Client: The target is Peptidase M37 from Enterobacterales.

Target sequence: MRDRQQEASRKGTTYKPTESERSLMSRTGGLGSPRGQAFWPVRGPLLHRYGEQLQGELRWKGMVIAASEGTEVRAIADGRVILADWLQGYGLVVVVEHGKGDMSLYGYNQSALVSVGTQVRAGQPIALVGSSGGQGRPSLYFEIRRQGQAVNPQPWLGR

Starting minibinder sequence: MSLFEQFLSRFEKFKASPDDKGLRKRFRLLLQILENDYEGELSPEEKEELERVRKEFFEIVARRQ

Modelled complex:
């Protein structure tokens, strides 16, 4: 394994990061480009899609997935929990940061299974489906945000 | 309590512990949600208060860098 970059620099070749530097850089890479690589947070019929009309000029900023109350909600990718609390309009919400300003938000839950500061792995259960958002039926509200902006999450979730 | 009222309450919690990186991130998330998704829902008075709070937040953060 190459542990040093100095040999390449002395020969006038392009600097290459060490194995450790490359590993660190990849761990801070966020969610990456959407290629279907993320876990579905829950499987079920889509009740609403990102961009669908909600009311008047308001549009859905995420997606709503029907599932039985108590169904496990899973983190879509590795990350760290930054919020596990109640927010008006979102119900009981868990938010996971993934680096580079990428976040995933999981709302309408009946309970959180993790606390703020917990590191989570892709596929790990983090909450249980509920109806805490006032939708009147069991479902998950799900968003992806990049640099604070909600984006269509479905391209990350694959098939 | 409205989302804007929760925003103001969370700002007071942040101000009480401004070195808590977790509170900072949580408040910034709520600030981003209000600015990006709810701006048209806020009254003129709420928009002015949002701007005052945003300015104060970033001033506090800057002093702690």
């Amino acid at each position: 394994m190459r542990d040093r970059q100095q040999e390449a620099s002395r020969k006038g070749t392009t600097y290459k990061p060490t194995e450790s530097e490359r590993s660190l850089m990849s761990r801070t890479g966020g969610l990456g480009s959407p290629r279907g690589q993320a876990f579905w947070p829950v499987r079920g019929p889509l009740l609403h899609r990102y961009g669908e009309q909600l009311q008047g000029e308001l549009r859905w900023k995420g997606m709503v997935i029907a599932a039985s109350e108590g169904t496990e909600v899973r983190a879509i990718a590795d990350g760290r929990v930054i919020l596990a609390d109640w927010l008006q309009g979102y119900g009981l919400v868990v938010v996971v940061e993934h680096g580079k300003g990428d976040m995933s938000l999981y709302g309408y839950n009946q309970s959180a299974l993790v606390s703020v500061g917990t590191q989570v792995r892709a596929g790990q259960p983090i909450a249980l489906v509920g109806s805490s958002g006032g939708q009147g039926r069991p479902s998950l509200y799900f968003e992806i945000r990049r640099q604070g902006q909600a984006v269509n999450p479905q391209p990350w979730l694959g098939r | 309590m409205s989302l804007f009222e929760q925003f103001l309450s969370r700002f007071e919690k942040f101000k009480a512990s401004p070195d808590d990186k977790g509170l900072r991130k949580r408040f910034r998330l709520l600030l981003q949600i209000l600015e990006n998704d709810y701006e048209g829902e806020l009254s003129p008075e709420e928009k002015e208060e949002l701007e005052r709070v945003r300015k104060e937040f970033f001033e506090i953060v800057a002093r702690r860098q």

Consultant: All structures and binding changes here are a model's predictions, not laboratory measurements.

Client: The first mutant changes the binder's N to A at position 36. What does the asparagine touch, and what happens without it?

Consultant: N36, in helix 2, hydrogen-bonds to the backbone of target G148 and to Q149, and also rests against Q149. With alanine, predicted binding is greatly reduced, and the model cannot place the binder with confidence. A methyl group may be too small to keep contact with this target loop. The starting design remains the parent sequence.

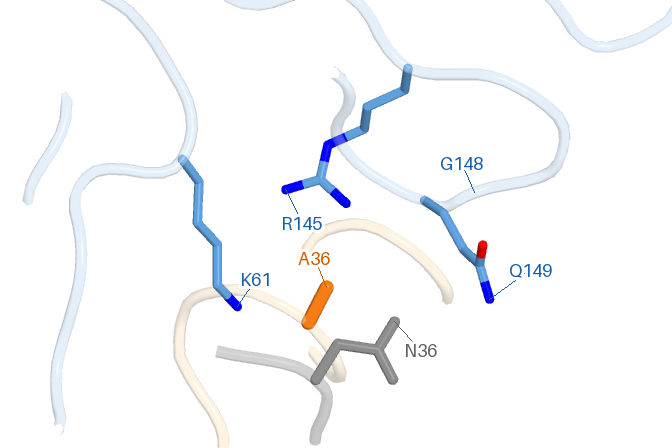
N to A at position 36 near target K61, R145, G148 and Q149, with the old side chain gray, the new one orange and target residues blue. Here and below, any dashes link polar atoms that lie close in one sampled model; the text follows the consensus of the predictions, so the two can differ.

Client: What about I to Y at position 33?

Consultant: I33, also in helix 2, only grazes target Y90 and R145. This mutant is far less likely to bind, by the model, so isoleucine stays. There is no reliable arrangement from which to read new contacts, but a large, rigid ring with a polar tip may not fit the space.

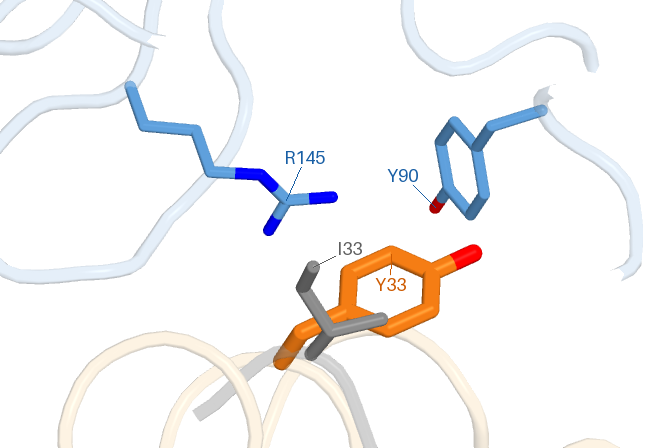
I to Y at position 33, with the mutant overlaid on the parent sequence's pose beside target Y90 and R145.

Client: And K to Y at position 25?

Consultant: K25 reaches from helix 2 to lie against target E97 and form a salt bridge with it. The mutant is predicted to bind more weakly, and its placement is uncertain. Tyrosine has no positive charge to pair with the glutamate, which plausibly explains the loss. Lysine is kept.

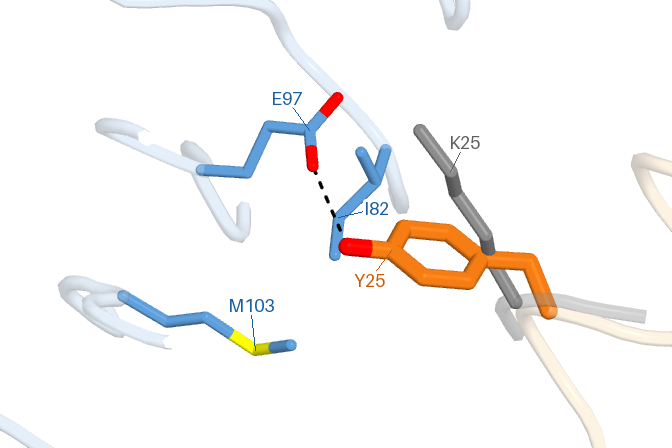
K to Y at position 25, with target I82, E97 and M103.

Client: How does G to Y at position 22 fare?

Consultant: G22 sits in helix 2 and has no lasting contact with the target. Predicted binding is greatly improved. The tyrosine lies against target R80, I82, V116 and G117, and binder K25 now touches I82 as well. The ring probably covers a surface that glycine leaves bare, burying nonpolar side chains without giving up an existing contact. Replacing glycine may also steady the helix. This mutant becomes the parent sequence.

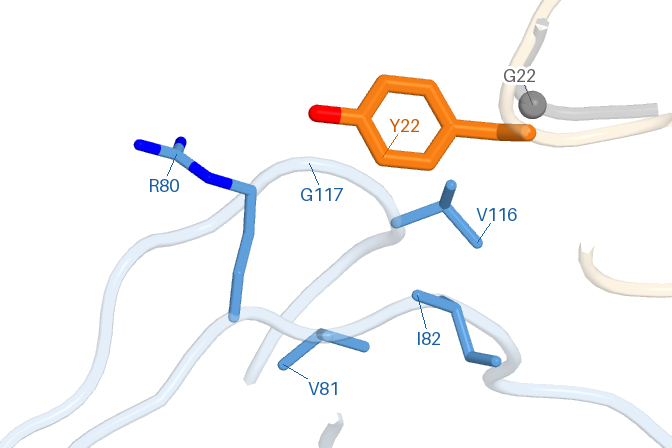
G to Y at position 22, with target R80, V81, I82, V116 and G117.

Client: With Y22 in place, what does R to Q at position 26 do?

Consultant: R26, a turn further along helix 2, leans on target L83. The mutant is predicted to bind more tightly. Glutamine keeps that contact and adds a hydrogen bond to the backbone of target I82, although binder R10 loses its hydrogen bond to the backbone of target W86. An amide suits the exposed backbone of a strand, and that gain seems to outweigh the loss. The parent sequence now carries Y22 and Q26.

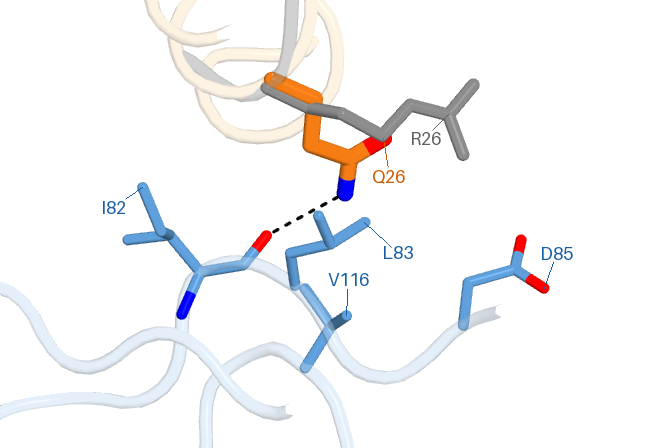
R to Q at position 26, with target I82, L83, D85 and V116.

Client: What happens with L to F at position 29?

Consultant: L29, in helix 2, sits against target V95. Predicted binding is essentially unchanged. Phenylalanine reaches target M103 and L105 as well as V95, while binder Y22 loses its contact with target I82. The gain and loss may cancel, with either hydrophobic side chain suiting this nonpolar patch. The parent sequence keeps leucine.

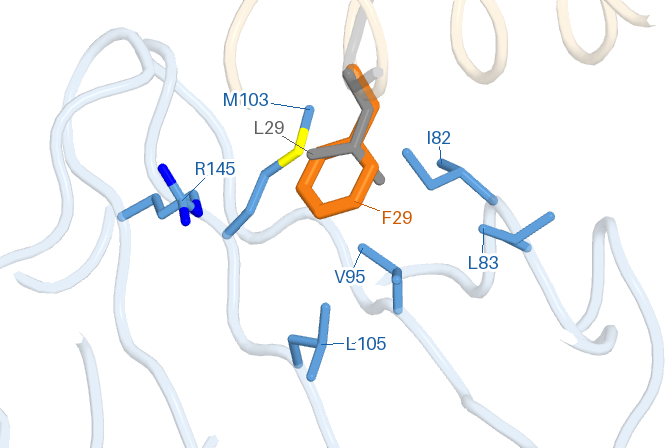
L to F at position 29, with target I82, L83, V95, M103, L105 and R145.

Client: How about R to Y at position 10?

Consultant: R10, in helix 1, forms a salt bridge with target D85. By the model, the mutant is about as likely to bind as the parent sequence. Tyrosine hydrogen-bonds to D85 and touches target L83, apparently an even trade for the charge pair. The change is not carried forward.

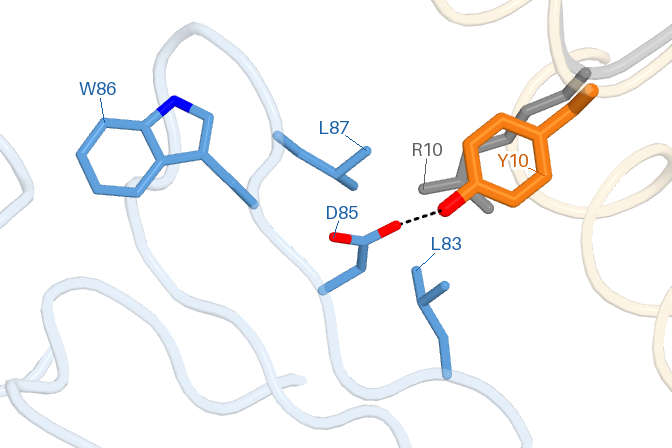
R to Y at position 10, with target L83, D85, W86 and L87.

Client: And Y to H at position 38?

Consultant: The binder's Y38, in helix 2, makes only glancing contact with target Y90. Predicted binding stays about level. Histidine rests against Y90 and hydrogen-bonds to it, and binder I33 also settles against that ring. These added contacts do not explain the lack of improvement. Y38 stays.

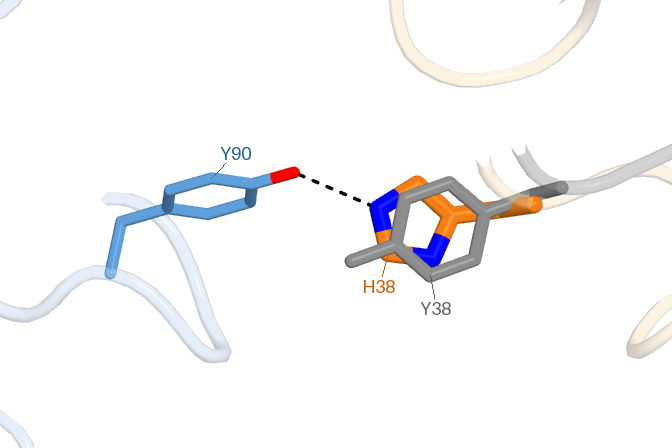
Y to H at position 38, with target Y90.

Client: What does the model make of I to L at position 33?

Consultant: I33 still just brushes target Y90 and R145 in the parent sequence. The mutant is predicted to bind about as tightly. Leucine makes fuller contact with both, while binder L29 gains contact with target M103 and binder Y38 with target Y90. Together with the tyrosine result, from an earlier parent sequence, this suggests the site suits a medium-sized aliphatic side chain. Isoleucine is retained.

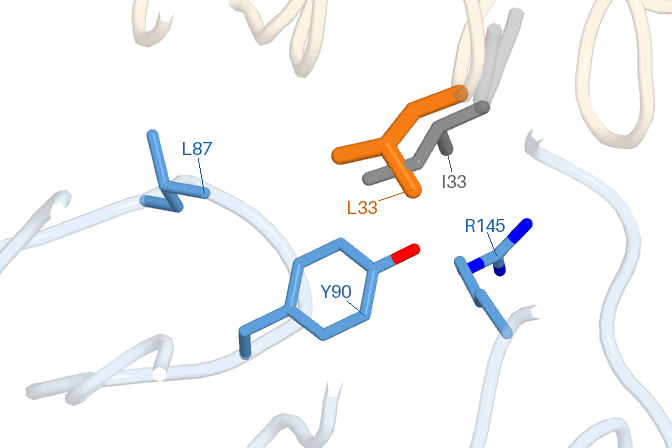
I to L at position 33, with target L87, Y90 and R145.

Client: What about D to Y at position 37?

Consultant: D37, in helix 2, touches target K61 and forms a salt bridge with R145, but it also lies near the target's negatively charged E143. Predicted binding is reduced. Tyrosine contacts target K61 and A150, and binder I33 gains contact with target Y90, but the salt bridge is gone. Pairing with R145 appears to be worth more than the extra packing and any relief from repulsion. Aspartate stays.

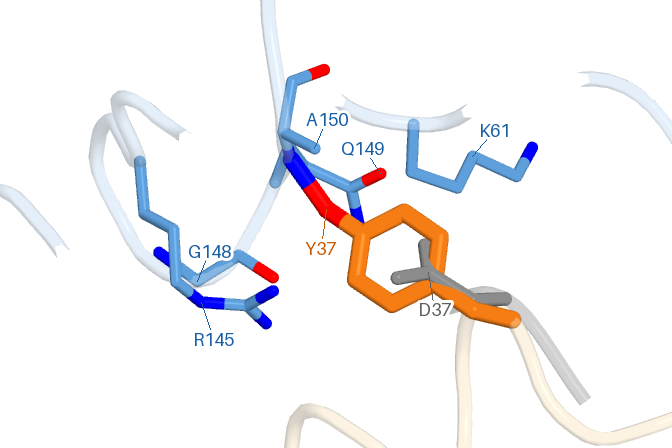
D to Y at position 37, with target K61, R145, G148, Q149 and A150.

Client: How does S to T at position 2 turn out?

Consultant: S2 lies in a loop at the binder's beginning and skims target Q88. There is no appreciable change in predicted binding. Threonine touches Q88 just as lightly, so its extra methyl group probably has little to engage. The parent sequence keeps serine.

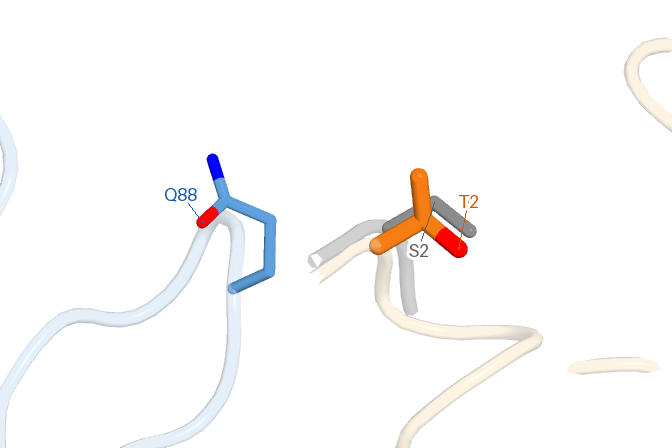
S to T at position 2, with target Q88.

Client: And Q to R at position 32?

Consultant: Q32, in helix 2, rests on target G148. The model finds this mutant about equally likely to bind. Arginine makes the same contact and gains no salt bridge, which suggests that either long side chain serves and the charge adds little. The change is set aside.

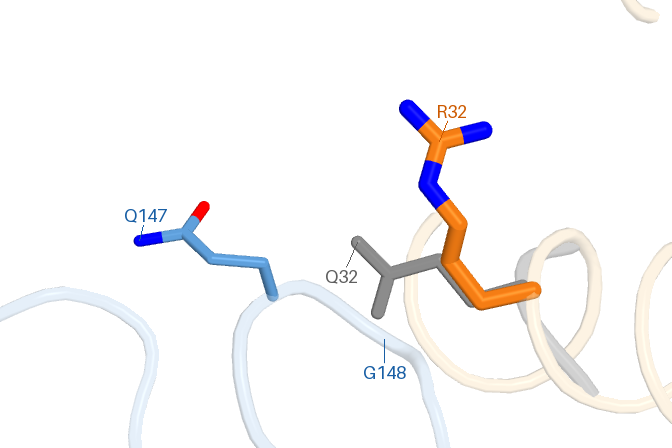
Q to R at position 32, with target Q147 and G148.

Client: What does L to K at position 23 do?

Consultant: L23 is in helix 2 and makes no consistent contact with the target. Predicted binding is effectively unchanged. Lysine finds no partner either, so this position probably lies outside the interface despite being next to binder Y22. Leucine remains.

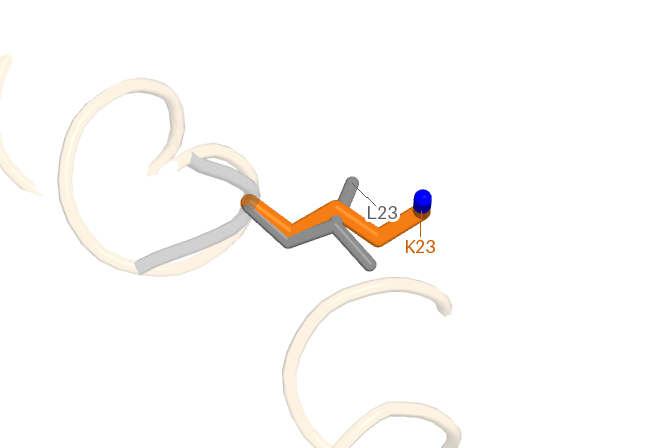
L to K at position 23, with no target residue near enough to be drawn.

Client: How about E to W at position 41?

Consultant: E41, far along helix 2, lies against target L58. The mutant is predicted to bind much as the parent sequence does. Tryptophan touches the same leucine and gains no other partner, perhaps because this loop offers little surface to bury a large ring. Glutamate is kept.

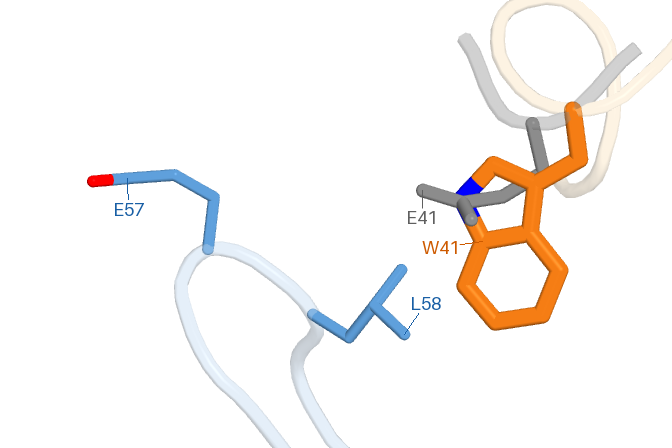
E to W at position 41, with target E57 and L58.

Client: What happens with N to Y at position 36?

Consultant: N36 still hydrogen-bonds to the target's G148 backbone and to Q149, against which it also rests. Predicted binding is about unchanged. Tyrosine loses the hydrogen bonds but lies against both residues, and binder I33 gains contact with target Y90. Set beside alanine, this suggests that enough bulk to reach the loop matters more than those particular bonds. The comparison is imperfect, though, because the alanine mutant lacks Y22 and Q26. Asparagine stays.

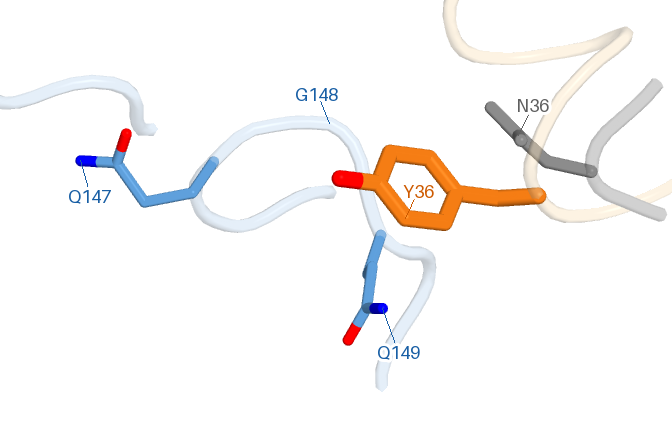
N to Y at position 36, with target Q147, G148 and Q149.

Client: And R to S at position 10?

Consultant: In the parent sequence, R10 has its salt bridge to target D85. With serine, the design is about as likely to bind, by the model. The short side chain makes no persistent target contact, so the salt bridge seems dispensable, and tyrosine's replacement contacts may matter little too. The change is not adopted.

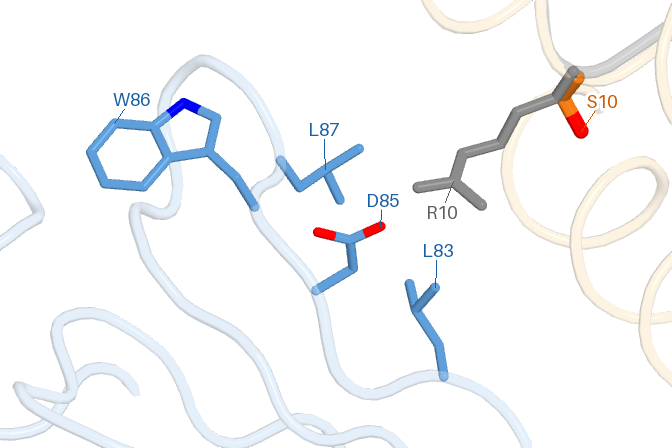
R to S at position 10, with target L83, D85, W86 and L87.

Client: Which design is best overall?

Consultant: It is the one combining G to Y at position 22 with R to Q at position 26. Its predicted binding is greatly improved over the start, and its interface is modelled with confidence.

Final sequence: MSLFEQFLSRFEKFKASPDDKYLRKQFRLLLQILENDYEGELSPEEKEELERVRKEFFEIVARRQ

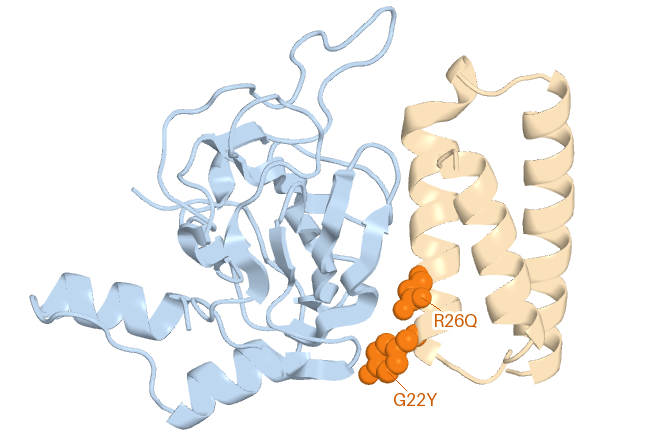
The whole final complex, with the target pale blue, the binder pale orange and the side chains that differ from the start as orange spheres.

Client: So what does this target want from a binder?

Consultant: The predictions favor an interface carried mainly by helix 2. They favor tyrosine at position 22 to cover the target patch around I82 and V116, and glutamine at 26 to hydrogen-bond to the I82 backbone. They also support a positive side chain at 25 facing target E97, a negative one at 37 facing target R145, a medium-sized aliphatic one at 33, and one at 36 large enough to reach target G148 and Q149. Either leucine or phenylalanine serves at 29, against target V95. Binder Q6 hydrogen-bonds to the backbone of target W86 and Q88, and both Q6 and L30 touch target L87, but no mutant tests their importance.

The predictions argue against alanine at 36, tyrosine at 33, and trading the charge at 25 or 37 for tyrosine. The changes tried at 2, 10, 23, 32, 38 and 41 make little difference, even where they add contacts. The largest predicted gain comes from placing a ring beside a partly nonpolar target surface where the binder starts with no side chain.